# Minibinder design against a response regulatory domain-containing protein

The target was a response regulatory domain-containing protein from Pseudomonadota.

Target sequence: MTAEPNEDILQGARVLVVEDEAAISMLLEDMLLDFGCDVVGPAARLATALEMAEGESFDVAILDVNVAGEPIYPVAETIARRALPLIFSTGYGGAGIREPFRDRPVVQKPFSQADLKRTLISAIRTARG

Starting binder: SDEEEFRRRRRIAVENAIRLLRKYFRRAERARRRGDEEALREAERMLELVALYIVRIIRRYFL

Predicted structure:
Amino acid sequence: MTAEPNEDILQGARVLVVEDEAAISMLLEDMLLDFGCDVVGPAARLATALEMAEGESFDVAILDVNVAGEPIYPVAETIARRALPLIFSTGYGGAGIREPFRDRPVVQKPFSQADLKRTLISAIRTARG
Amino acid sequence: SDEEEFRRRRRIAVENAIRLLRKYFRRAERARRRGDEEALREAERMLELVALYIVRIIRRYFL
Repeated sequence: MTAEPNEDILQGARVLVVEDEAAISMLLEDMLLDFGCDVVGPAARLATALEMAEGESFDVAILDVNVAGEPIYPVAETIARRALPLIFSTGYGGAGIREPFRDRPVVQKPFSQADLKRTLISAIRTARG
Repeated sequence: SDEEEFRRRRRIAVENAIRLLRKYFRRAERARRRGDEEALREAERMLELVALYIVRIIRRYFL
């Protein structure tokens, strides 16, 4: 009997990353590599993030709530129209998420590798169910 | 408590900074051993970014 398919749902997953802080982007890429993911991006500006959200193939997105001083919501709306899962990354002060995205998974900075992994898996599972 | 949560967040931030520091230090060492000057310059550039991040962590959680 084969193993439960949901046990390795991050292996080979393509993850769109939208984050403007270079050190955080580097951290995300390193953690995602450890999960067996492929990174799409990172995109550090809203315009680039919109282009990638529309045109790239990915399985889940990690969206910083504020990219270079601009709200992320146009990108989140684009991804939602594609019926793809997303999580938000919030800053150290923990800004609230606006409707209709209030129920989406969130990881708050600073995040551990375990918290990031759990949050990504949750987003993908919720999208499948 | 608020004190326990602050110390938890501080620990995570430090661990993340150390993870990045170790990664790019090792890349720099490998590049130096191989004589790969382009890879060495890239790793050194990344270490500068990690240093700036470490300064931010110190200001937020230790000062």

All structures and binding effects described here were computed, not measured.

## R8G

Under R8G, predicted binding was worse than for the starting design, which remained the current lead. Binder Arg8, on helix 1, had formed a salt bridge with target Asp115, and the mutant could not be placed confidently. Glycine removes that charge and tends to loosen helices, so either effect may have contributed.

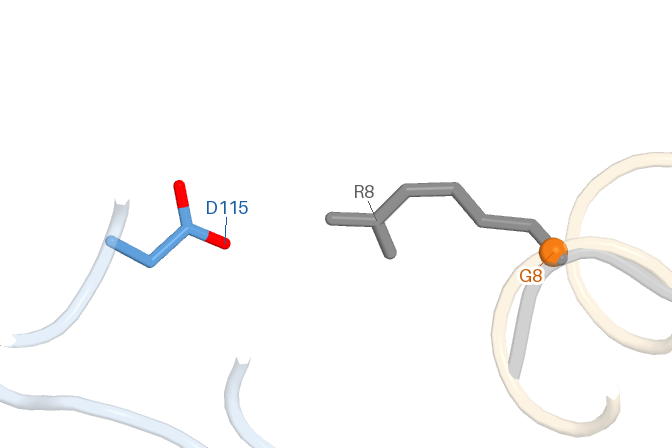
R8G beside target Asp115, with the old side chain gray, the new one orange and the target residue blue. These views use one predicted model apiece and draw its polar contacts as dashes; a bond that most other predictions lack is treated as absent in the text.

## K23Y, R30E, R34A, M46K

Predicted affinity after K23Y, R30E, R34A and M46K was greatly reduced. Binder Lys23 had paired with target Asp30, and binder Met46 had rested on target Met26, while binder Arg30 and Arg34 had no steady contacts. With no reliable model of the complex, the loss could not be traced to one change.

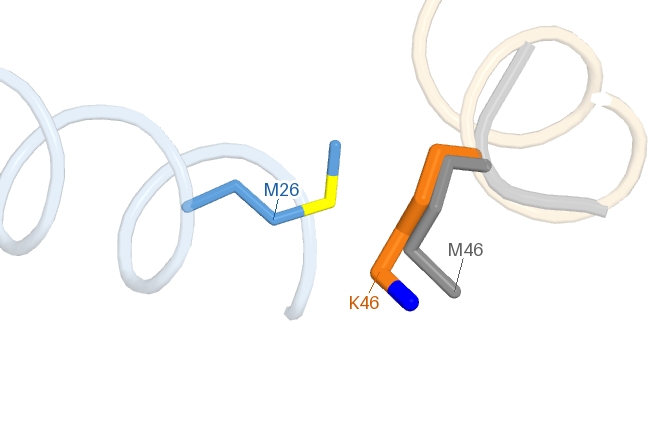
M46K and target Met26, with the mutant laid onto the earlier design's pose.

## R19N, K23R

With R19N and K23R engineered in, the binder was predicted to be a much looser partner. Its Arg19 had formed salt bridges with target Asp30 and Asp34 and a hydrogen bond to Gln113, and its Lys23 had also engaged Asp30. The mutant's position was uncertain. A short, neutral asparagine probably suited this acidic patch poorly, though neither change was isolated.

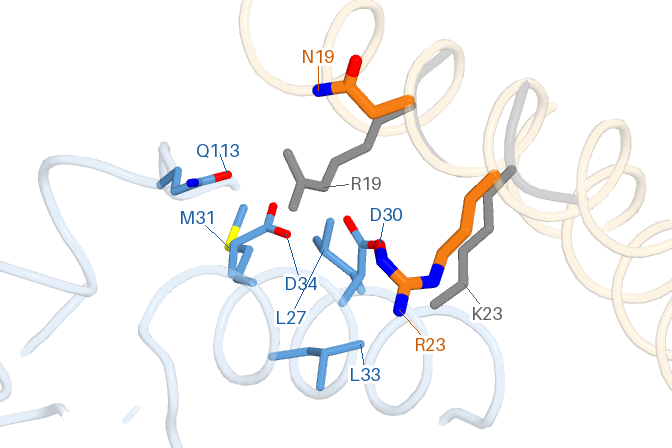
R19N and K23R with target residues including Asp30, Asp34 and Gln113.

## N16H, L20F, Y53S, Y61F

The mutant combining N16H, L20F, Y53S and Y61F was expected to bind far less avidly than the current lead. Binder Asn16, Leu20 and Tyr53 had together covered target Ala23, Ile24, Met26 and Leu27, whereas binder Tyr61 only grazed the target. No dependable arrangement emerged, perhaps because so much of the contact surface changed at once.

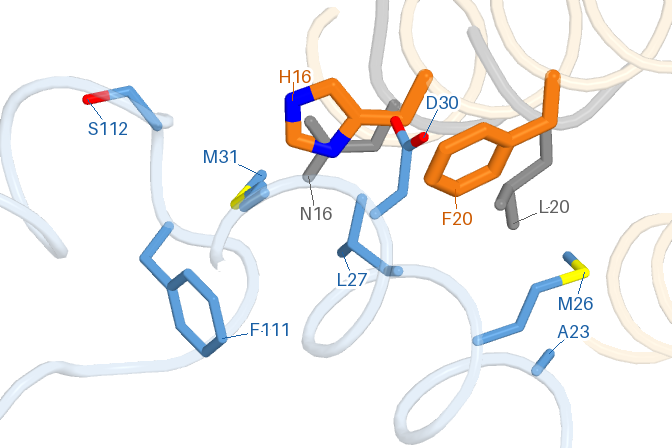
L20F and N16H with target residues including Met26, Leu27 and Phe111.

## L20I

Under L20I, modelled binding was worse. Binder Leu20 had lain against target Met26 and Leu27, and the isoleucine's contacts could not be established. Isoleucine is similarly hydrophobic but branches closer to the backbone, suggesting that shape or helix preference mattered here.

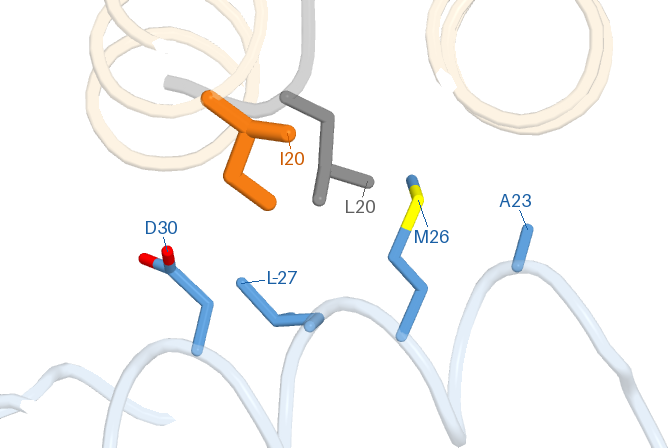
L20I with target Ala23, Met26, Leu27 and Asp30.

## L49W

Computed affinity after L49W fell sharply. Binder Leu49, on helix 2, had sat against target Ala22, and the mutant had no trustworthy placement. The large indole ring may have been too bulky for this close approach to the target helix.

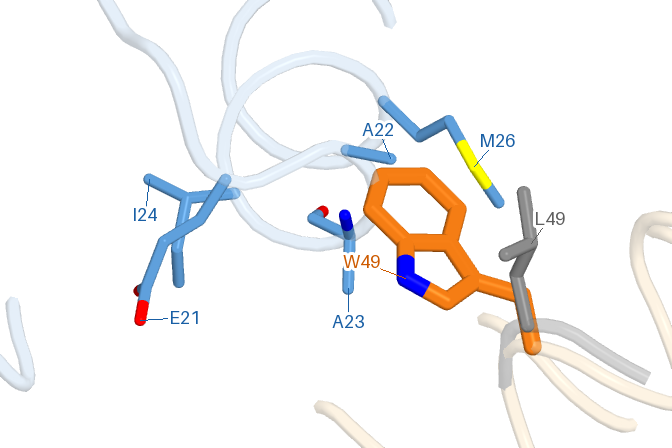
L49W near target Glu21 to Ile24 and Met26, with the mutant laid onto the earlier design's pose.

## Y53F

Y53F made the binder a tighter predicted partner, and this mutant became the current lead. Binder Phe53 kept the tyrosine's contacts with target Ala23 and Ile24, while binder Arg19 gained contact with target Met31. Removing the hydroxyl plausibly gave a better match to this nonpolar patch while preserving the ring.

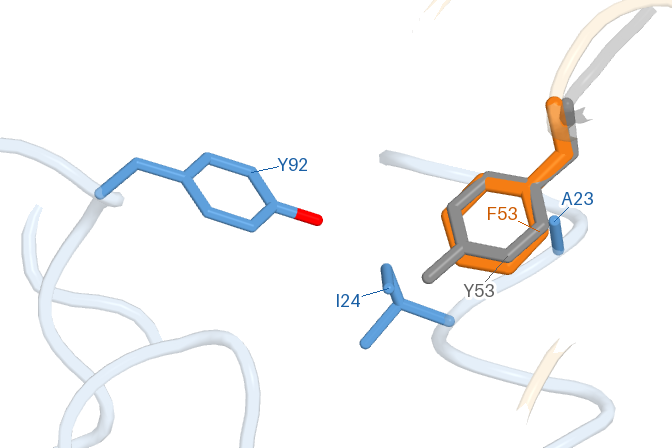
Y53F with target Ala23, Ile24 and Tyr92.

## R19Y

The R19Y mutant was expected to bind less avidly than the current lead. Binder Tyr19 lay against target Leu27 and Asp30 and hydrogen-bonded to the latter, but the arginine's salt bridges and its contacts with Met31 and Gln113 were gone. Binder Phe53 also lost target Ile24. A neutral ring apparently could not replace the charge pairing.

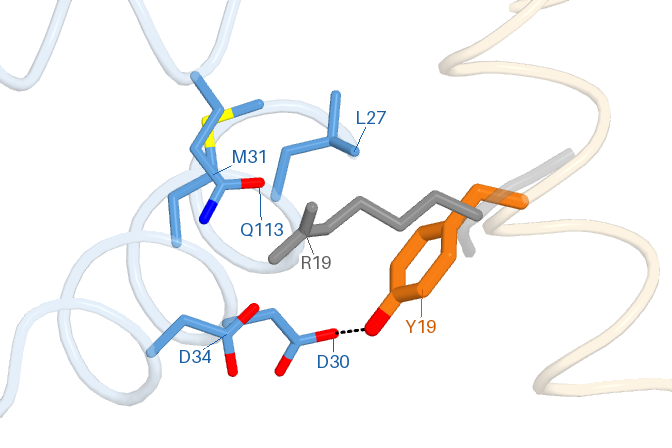
R19Y with target Leu27, Asp30, Met31, Asp34 and Gln113.

## R9Y

Under R9Y, predicted binding was better, and the change was carried forward. Like the arginine before it, binder Tyr9 hydrogen-bonded to target Gln108 and rested on Pro110. Aromatic rings often sit well against proline, but the unchanged contacts did not explain the gain.

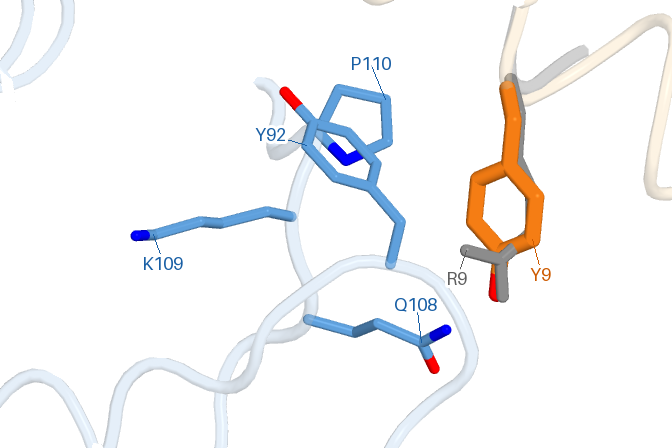
R9Y with target Tyr92, Gln108, Lys109 and Pro110.

## N16Y

Predicted affinity after N16Y was much lower. Binder Asn16 had touched target Leu27 and hydrogen-bonded to the backbone of target Phe111. The mutant could not be positioned with confidence. A bond to the backbone demands precise reach, which the much longer tyrosine probably could not reproduce.

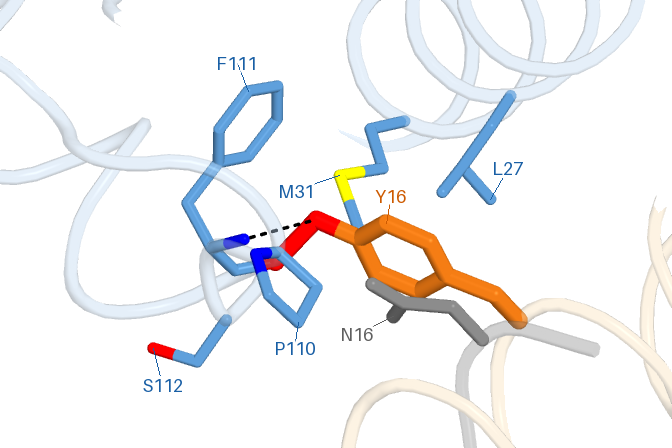
N16Y with target Leu27, Met31 and Pro110 to Ser112.

## M46K, R60K

With M46K and R60K, the binder was modelled as a tighter partner, and both changes joined the current lead. Binder Lys46 retained contact with target Met26, presumably through its hydrocarbon stem. Binder Lys60 settled against target Tyr92, which the arginine had only brushed. That closer contact may have helped, but neither change could be credited alone.

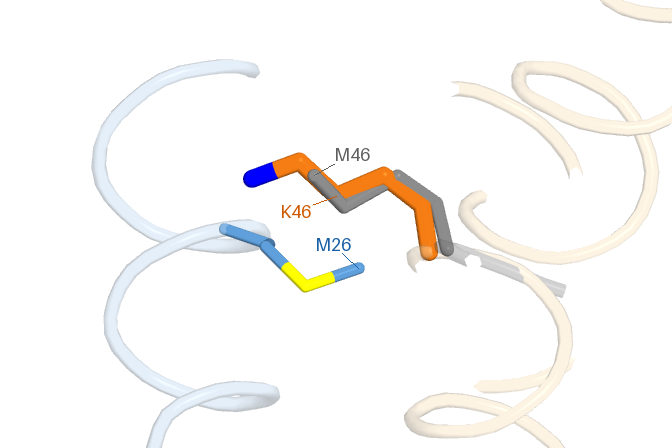
M46K beside target Met26.

## R19K, R56E

The mutant carrying R19K and R56E was expected to bind far less avidly than the current lead. Binder Lys19 preserved the links to target Asp30, Asp34 and Gln113 but lost Met31, while binder Leu20 gained contact with Asp30. Binder Arg56 had formed a salt bridge with target Glu21, whereas Glu56 made no lasting contact. Charge reversal was a plausible cause, although the lysine may have shared the blame.

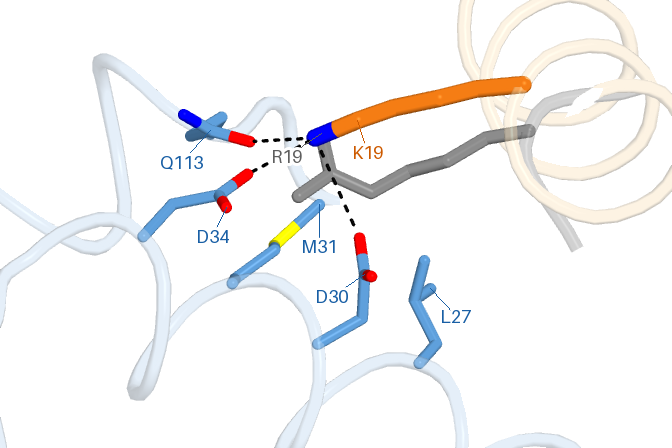
R19K with target Leu27, Asp30, Met31, Asp34 and Gln113.

## N16I, K23H, L49W, Y61I

Under N16I, K23H, L49W and Y61I, computed binding was far worse, and the binder sat differently on the target. Binder Ile16 lacked the bond to target Phe111 and met Met26 and Asp30 instead. Binder His23 touched target Leu33 in place of Asp30, binder Trp49 lay across target Ser25, Met26, Glu29 and Pro42, and binder Ile61 had no stable contact. Lost polar anchors and added bulk may together have displaced it.

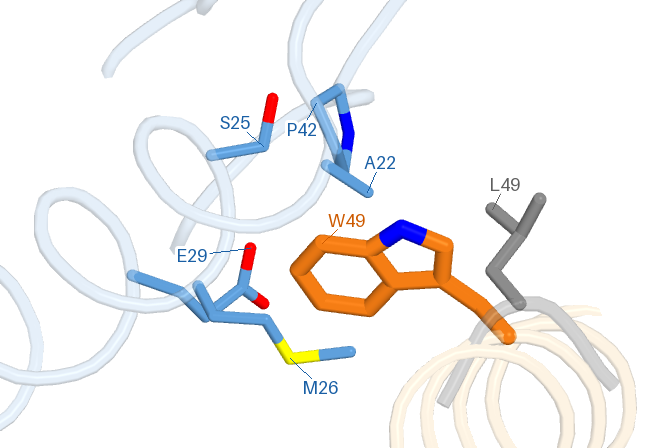
L49W with target Ala22, Ser25, Met26, Glu29 and Pro42, the old binder laid onto the new pose.

## Y9K, R11E, K23A, L49V

Predicted affinity after Y9K, R11E, K23A and L49V improved, making this mutant the current lead. Binder Lys9 kept target Pro110 but lost the hydrogen bond to Gln108, and binder position 11 made no steady contact before or after. Binder Ala23 gave up the salt bridge to target Asp30, against which binder Arg19 now packed. Binder Val49 added target Ala23 to the leucine's contacts with Ala22 and Met26. Smaller side chains may have allowed a closer fit, though no change was tested separately.

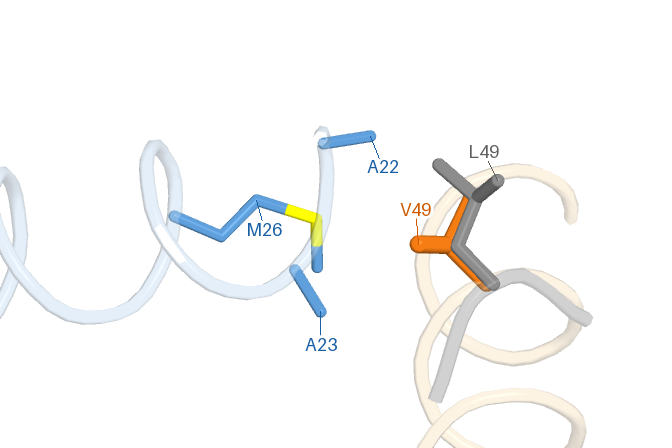
L49V with target Ala22, Ala23 and Met26.

## N16F, V49W

Introducing N16F and V49W gave a much looser predicted partner, with no reliable bound position. Phenylalanine could not supply binder Asn16's hydrogen bond to target Phe111, and tryptophan probably crowded the target helix where binder Val49 had fitted. Both inferences agreed with the earlier single aromatic changes at these positions.

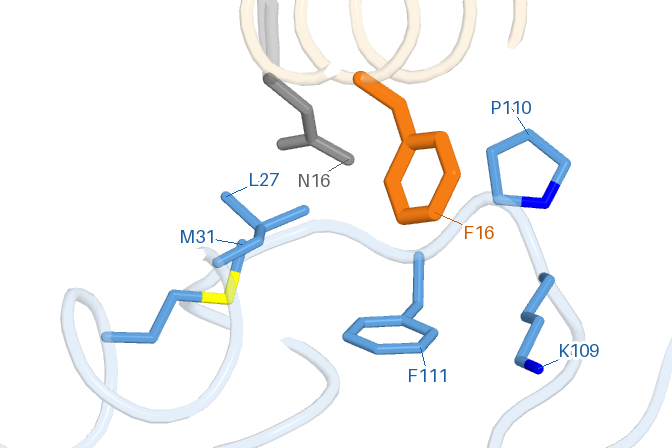
N16F with target Leu27, Met31 and Lys109 to Phe111.

## A23W

The A23W mutant was expected to bind far less avidly than the current lead. Binder Trp23, like the alanine, only skimmed target Asp30, and binder Arg19 lost its hydrogen bond to that residue's backbone. The ring may have disturbed the nearby arginine, but this small shift did not fully explain so large a loss.

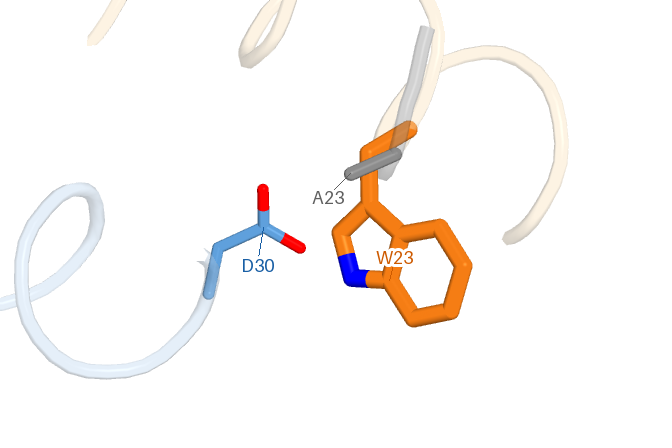
A23W beside target Asp30.

## Final design: R9K, R11E, K23A, M46K, L49V, Y53F, R60K

The best design was the lead established by Y9K, R11E, K23A and L49V. It had a confidently modelled interface and was predicted to bind far better than the start.

Final binder: SDEEEFRRKREIAVENAIRLLRAYFRRAERARRRGDEEALREAERKLEVVALFIVRIIRKYFL

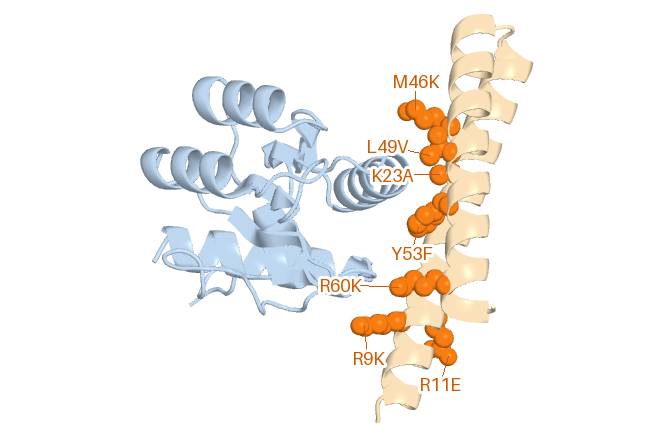
The final complex, with the target pale blue, the binder pale orange and side chains that differ from the start as orange spheres.

On binder helix 1, the predictions favored a compact asparagine at 16, bonded to the backbone of target Phe111, and arginine at 19, spanning target Asp30, Asp34 and Gln113. Leucine was preferred to isoleucine at 20, against target Ala23, Met26 and Leu27. Binder Lys9, Ile12 and Ala13 covered target Pro110, and binder Tyr24 met target Met26, although positions 12, 13 and 24 were never varied.

On helix 2, they favored a modest aliphatic side chain at 49 and phenylalanine at 53 for the target's nonpolar stretch from Ala22 to Met26. Binder Arg56 supplied a positive charge opposite target Glu21, and lysine at 46 was compatible with target Met26.

The predictions argued against aromatic residues at binder positions 16 and 19, tryptophan at 23 or 49, and glycine at 8. An acidic residue at 56 also looked unfavorable, though it was only tried alongside another change.